Q: The target is a Rieske domain-containing protein from Nitrospina sp.: MPEHIVGKTSDIDEGTGKTFTIEGQTIAVFNKSGEIFAIEDTCKHKGGSLGEGELDGDTITCPLHGWQYNITNGECLMNPQVKIKNFPVKVENGEISVEV

The starting antibody Fv, numbered sequentially along each chain, is: VH: QVQLQQSDAELVKPGASVKISCKASGYIFTEAQVHWAKQKPEQGLEWIGYINPYNGVAKYNEKFKGKATLTADKSSSTAYMQLNSLTSEDSAVYFCKRYLLDHWGQGTTLTVSS VL: DIQMTQSPASLSVSVGETVTITCRASENIRKHLAWYQQKQGKSPQLLVYAADKLADGVPSRFSGSGSGTQYSLKINSLQSEDFGSYYCQHYRKTPYTFGGGTRLEIK

Predicted structure:
Amino acid sequence: MPEHIVGKTSDIDEGTGKTFTIEGQTIAVFNKSGEIFAIEDTCKHKGGSLGEGELDGDTITCPLHGWQYNITNGECLMNPQVKIKNFPVKVENGEISVEV
Amino acid sequence: QVQLQQSDAELVKPGASVKISCKASGYIFTEAQVHWAKQKPEQGLEWIGYINPYNGVAKYNEKFKGKATLTADKSSSTAYMQLNSLTSEDSAVYFCKRYLLDHWGQGTTLTVSS
Amino acid sequence: DIQMTQSPASLSVSVGETVTITCRASENIRKHLAWYQQKQGKSPQLLVYAADKLADGVPSRFSGSGSGTQYSLKINSLQSEDFGSYYCQHYRKTPYTFGGGTRLEIK
């Protein structure tokens, strides 16, 4: 799968996320204590943007109805039958690339 | 039809504890956070915290850490809030609500009186 | 913690008037703001979420607006059933604090 440069780690404040569109797919990228994680942006419940949500540890909370996901593996903490896709991330010289 | 039925009003003495219940129906209990709020007479609302009833993990307003304990029982579709070491400052109406932005319970009046 | 400053604290108005209530957040809340109406003796009810989206069943005379730190609830052509208290609440990050409230009374 091709890698896509989305920006620099400095573009995403620690403890927050940003939403990117890569080849028509919306991806949320998070900065957790300098580590970068990427997951699908669209919450499976009612379509909220996870990149706009509240990050606490590994847990991202969707801002619409509070569904929660683990950003490291895409698992839903509200429904064990739900998992969103997570994506490989590479950080080199402060640049973030995501494999989609 | 979504309903959150809270337990009856309580009259208690200072220093006691109370456990307020919030029984949910009309939706899948484990798929929605349960939030709690406090409203004192003629004062505004304060957010206490929430619980994820699927995994039992709670998040608290720091102001209420140690005062409130949130739990959930999946088998009865009931969320609980226990309030400890009660003082007159805890006299209020307490609400549960589904999700952050959705349905509210009817409220439970707590009166702490000597 | 994000502070919510709501104004006015109370308002006396006549039926048919247009009312605007404001909330200011101490930092950018990215439109993660709700408005509630509370009638005396009742639970609050959601009017607006995401700053400008009406909840189901809410009359179109209500509208929300704003972004960043400044938000408003507007009631066009006030009706007698609109009496009560109004609260904003942000949900940007915990704690999800409320504004101090606005008591809306008939003149």

A: All the structures and binding outcomes discussed here are computed predictions, not measurements.

Q: VL Lys93, in CDR-L3, rests against the target's Glu54. Does K93N raise, lower or preserve binding?

A: It is predicted to preserve it. Asparagine lies against Glu54 too, so this contact appears not to need a positive charge. The starting design remains the incumbent, the best so far and the one on which each mutant is built.

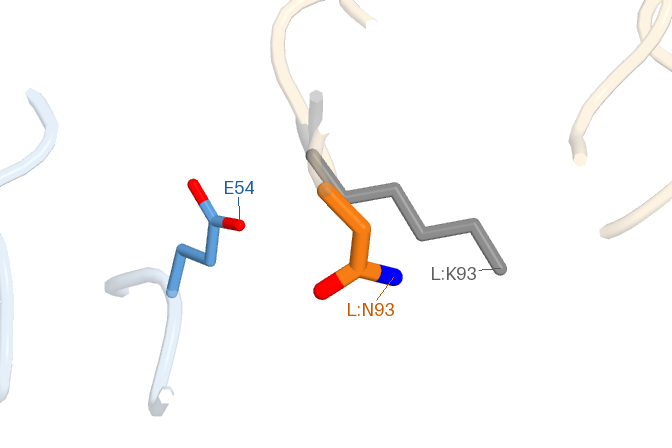
VL K93N beside target Glu54, with the old side chain in gray, the new one in orange and the target in blue. Throughout, dashed lines are the polar contacts of just the one model drawn; the text goes by what most predictions agree on, which may be fewer bonds.

Q: VH Tyr99, in CDR-H3, sits against the target's His45 and His65. Is it true that Y99W would impair recognition?

A: Not true; predicted recognition improves, and this mutant becomes the incumbent. Tryptophan packs against His65. Its broader ring may cover that loop surface better, though the contacts alone don't explain the gain.

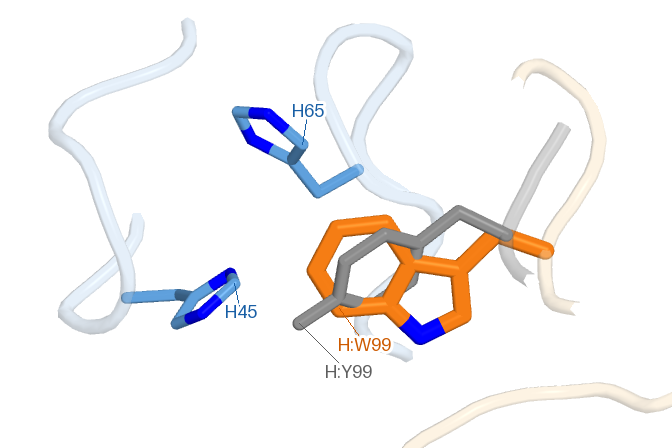
VH Y99W with target His45 and His65.

Q: VH Gln33, in CDR-H1, hydrogen-bonds to the backbone of the target's Gly66. Is Q33L affinity-enhancing, affinity-reducing or neutral?

A: Affinity-enhancing, by prediction, so it joins Y99W in the incumbent. Leucine gives up the hydrogen bond and nestles against the target's Gly66 and Met78, which suggests that a nonpolar side chain suits the patch beside that methionine. Contacts also appear elsewhere: VH Leu101 meets target His65, VL His32 meets target Glu52, and the VL Thr94 side chain hydrogen-bonds to target Glu54.

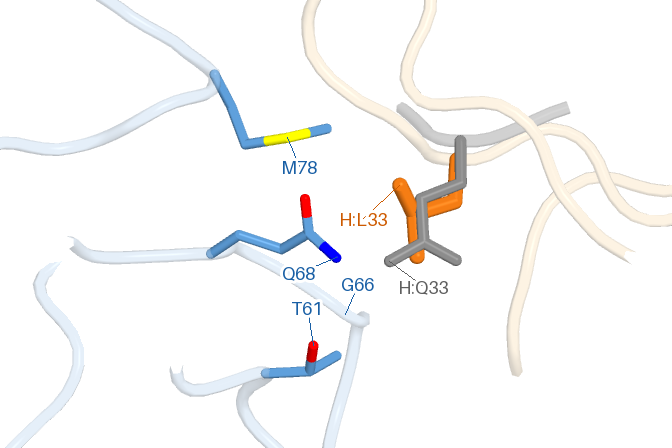
VH Q33L among target Thr61, Gly66, Gln68 and Met78.

Q: VL Lys93 still lies against the target's Glu54. Does K93H make the antibody a weaker binder?

A: No, modelled binding is essentially unchanged, and the incumbent stays. Histidine keeps the same contact. With lysine, asparagine and histidine all faring alike, this position seems undemanding.

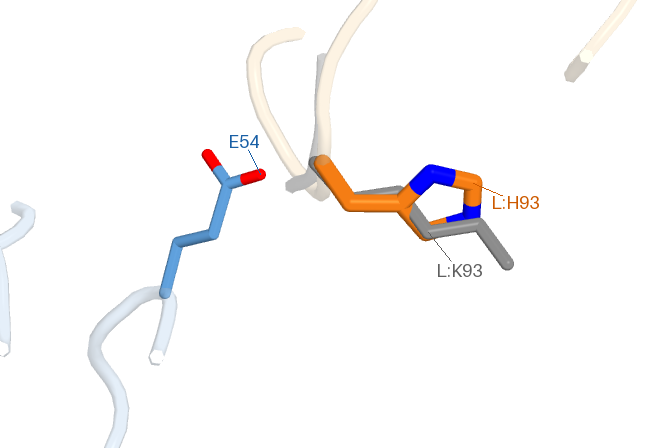
VL K93H next to target Glu54.

Q: VL Arg30, in CDR-L1, forms a salt bridge with Glu52, in a helix of the target. How does R30K alter the interaction?

A: It leaves the predicted interaction about the same, so the incumbent keeps arginine. Lysine preserves the salt bridge, suggesting that either positive side chain will serve. VH Glu31 loses its packing against target Trp67, at no evident net cost.

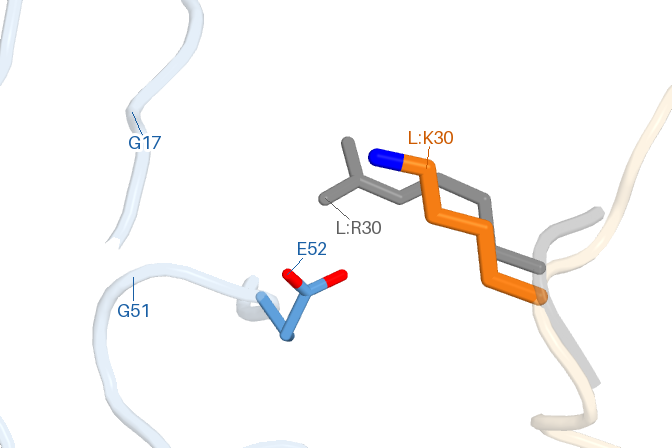
VL R30K with target Gly17, Gly51 and Glu52.

Q: Does replacing that same salt-bridging arginine through VL R30H raise, lower or preserve binding?

A: It lowers predicted binding and is not carried forward. Histidine makes no lasting contact with the target. It is shorter than arginine or lysine and mostly uncharged at neutral pH, so it probably lacks both the reach and the charge to pair with Glu52.

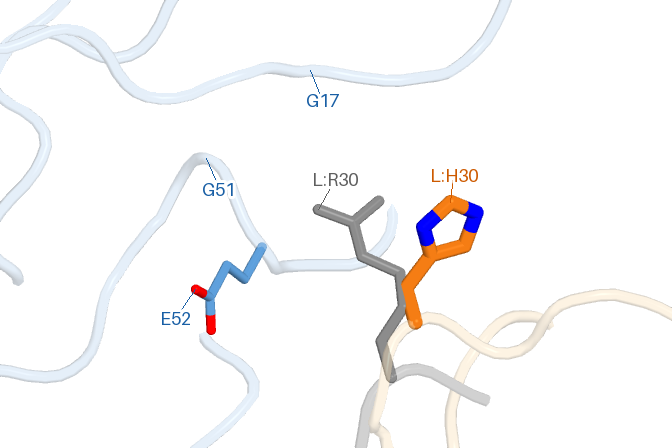
VL R30H with target Gly17, Gly51 and Glu52.

Q: VL Arg92, in CDR-L3, hydrogen-bonds to the backbone of the target's Glu52. Suppose I say R92N would impair recognition. True?

A: Not true; computed recognition stays steady, and the incumbent stands. Asparagine loses that bond and only grazes target Glu54. However, VL Arg30 picks up a hydrogen bond to the Glu52 backbone, which may compensate.

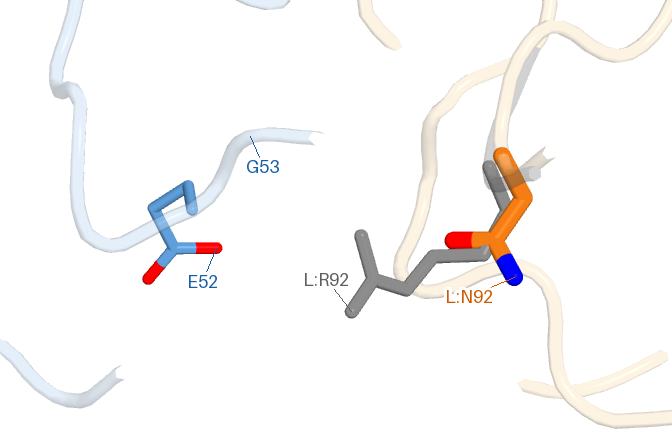
VL R92N near target Glu52 and Gly53.

Q: VH Ala32, in CDR-H1, just brushes the target's Met78. How would you classify A32P: enhancing, reducing or neutral?

A: Affinity-reducing in the prediction, so alanine stays. Proline makes only glancing contact with target His65 and Met78. Meanwhile VH Glu31 loses its hydrogen bond to target Asn79, and VL Tyr91 comes away from target Pro63. Proline restricts the backbone and removes an amide hydrogen, so it may distort the loop and shift the wider fit.

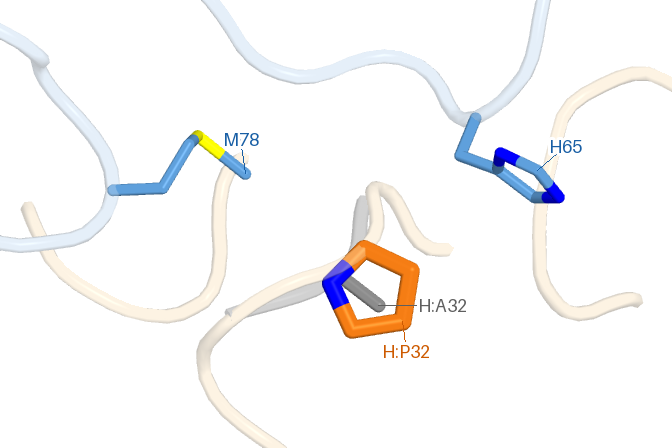
VH A32P with target His65 and Met78.

Q: Back at VL Arg30, the salt-bridge partner of target Glu52, does R30V make a weaker binder?

A: Yes, it is predicted to be weaker, and the incumbent holds. Short, nonpolar valine finds no stable contact with the target. Since lysine is tolerated while histidine and valine both lose ground, a long, positively charged side chain is probably what matters here.

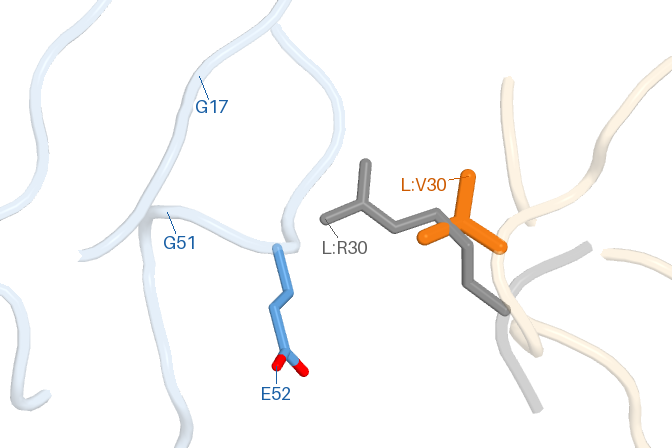
VL R30V with target Gly17, Gly51 and Glu52.

Q: VH Leu101, in CDR-H3, leans on the target's His65. What does L101T do to the interaction?

A: It leaves the modelled interaction more or less unaltered and is not adopted. The smaller threonine has no persistent target contact, so the leucine's packing seems to contribute little, perhaps because VH Trp99 already covers His65.

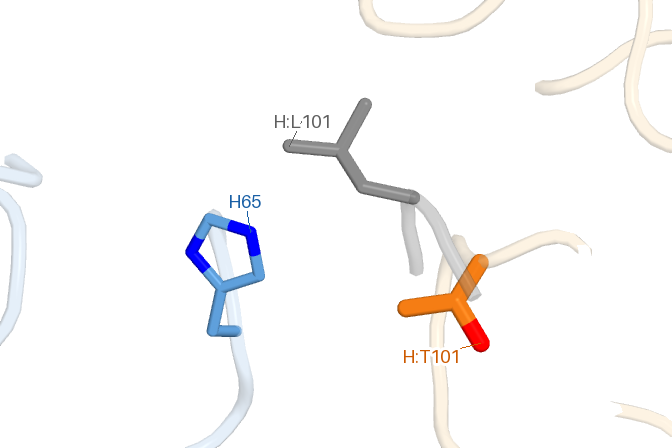
VH L101T near target His65.

Q: VL Thr94, in CDR-L3, hydrogen-bonds to the target's Glu54 through both its backbone and its side chain. Is binding raised, lowered or preserved by T94S?

A: Predicted binding is raised, and the incumbent now carries T94S alongside VH Y99W and Q33L. Serine makes the same bonds to Glu54, so the contacts don't account for the difference. Shedding threonine's methyl group might let the hydroxyl settle more comfortably against the carboxylate, but that is conjecture.

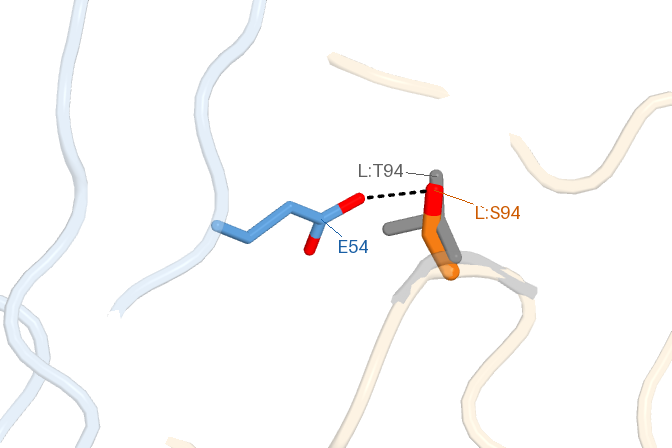
VL T94S beside target Glu54.

Q: VH Asn52, in CDR-H2, hydrogen-bonds to target Gln68 and the backbone of target Leu77, and packs against target Met78. Would it be true to say N52M impairs recognition?

A: True, predicted recognition is severely impaired, and the incumbent keeps asparagine. Methionine only skims Gln68. VH Glu31 also loses its hydrogen bond to target Asn79, and VH Leu33 loses a packing contact it has with Gln68 in the incumbent. The likely reason is that a longer, nonpolar side chain cannot replace the amide's hydrogen bonds and unsettles its neighbours.

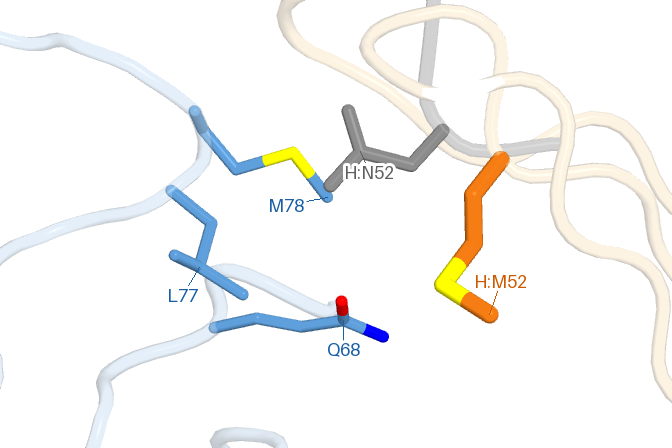
VH N52M with target Gln68, Leu77 and Met78.

Q: Take the same VH Asn52, with its contacts to target Gln68, Leu77 and Met78. Does N52W count as enhancing, reducing or neutral?

A: Strongly affinity-reducing, as computed, so the incumbent is unchanged. The prediction yields no reliable arrangement of the complex, leaving no new contacts to describe. Tryptophan is probably too bulky, and together with methionine it suggests that this site needs a compact, polar side chain.

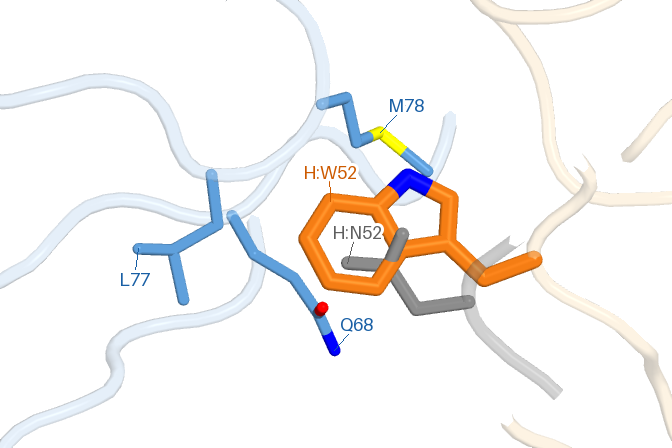
VH N52W with target Gln68, Leu77 and Met78.

Q: VH Val57, in CDR-H2, has no consistent contact with the target. Does V57K weaken binding?

A: No, binding is expected to stay about the same, and valine is retained. Lysine doesn't engage the target either, so its charge presumably has no partner within reach.

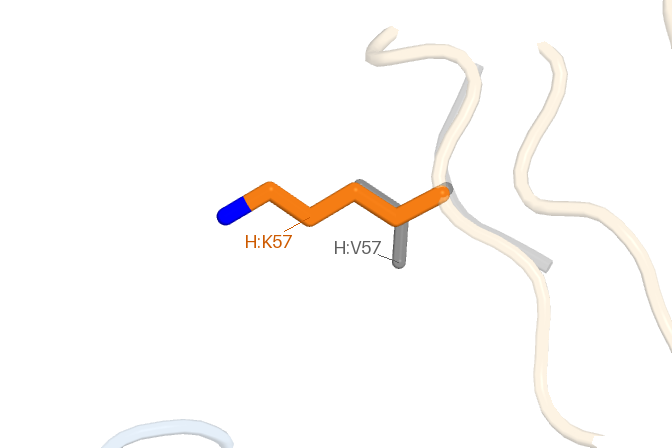
VH V57K, with no target residue close enough to be drawn.

Q: VH Thr30, in CDR-H1, lightly touches the target's Met78. How does T30S change the interaction?

A: The predicted interaction is effectively unaltered, and the incumbent stays. Serine makes the same faint contact, so threonine's methyl group appears to matter little here.

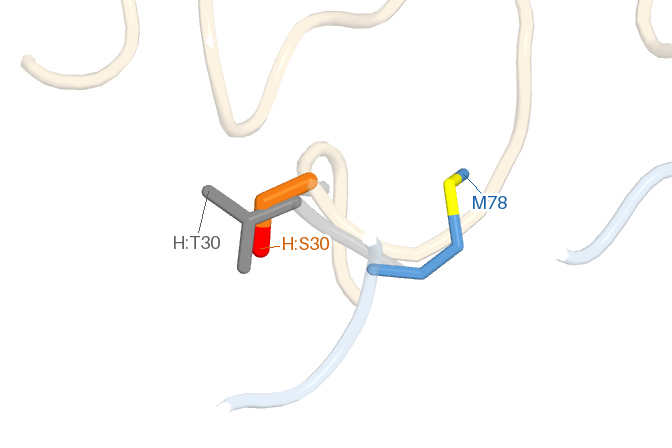
VH T30S near target Met78.

Q: Which design comes out best overall?

A: The one carrying VH Q33L, VH Y99W and VL T94S. It is predicted to bind far better than the starting design, with a confidently modelled interface. Its sequence is: VH: QVQLQQSDAELVKPGASVKISCKASGYIFTEALVHWAKQKPEQGLEWIGYINPYNGVAKYNEKFKGKATLTADKSSSTAYMQLNSLTSEDSAVYFCKRWLLDHWGQGTTLTVSS VL: DIQMTQSPASLSVSVGETVTITCRASENIRKHLAWYQQKQGKSPQLLVYAADKLADGVPSRFSGSGSGTQYSLKINSLQSEDFGSYYCQHYRKSPYTFGGGTRLEIK

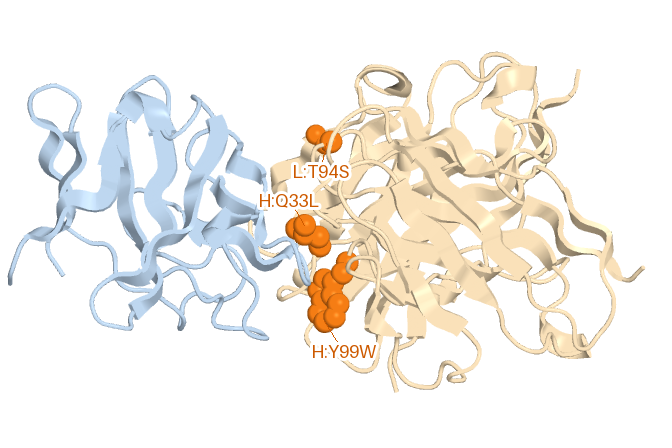
The whole final complex, with the target in pale blue, the binder in pale orange and the side chains that differ from the start as orange spheres.

Q: What does this target want from a binder?

A: Against the target's loops, the predictions favor nonpolar and aromatic packing: leucine at VH 33 beside target Gly66 and Met78, and tryptophan at VH 99, which in the final complex meets both target His45 and His65. Next to that packing they favor a compact amide, VH Asn52, bonded to target Gln68 and the Leu77 backbone.

At the target's acidic patch, they favor arginine or lysine at VL 30 to pair with Glu52, and a small hydroxyl at VL 94 to bond with Glu54, serine doing better than threonine.

Other modelled contacts support these, though no substitution tests them. VH Glu31 bonds to target Trp67 and Asn79, VH Tyr50 to target Gln68, and VL Tyr96 to target Glu54. VH Lys59 forms salt bridges with target Glu54 and Asp56, while VH Tyr54 covers target Leu77, Met78 and Pro80, and VL Tyr91 meets target Pro63.

VL 92 and 93 and VH 30, 57 and 101 tolerate the substitutions tried without benefiting. The predictions argue against short, uncharged side chains at VL 30, proline at VH 32 and, most strongly, large hydrophobic residues at VH 52.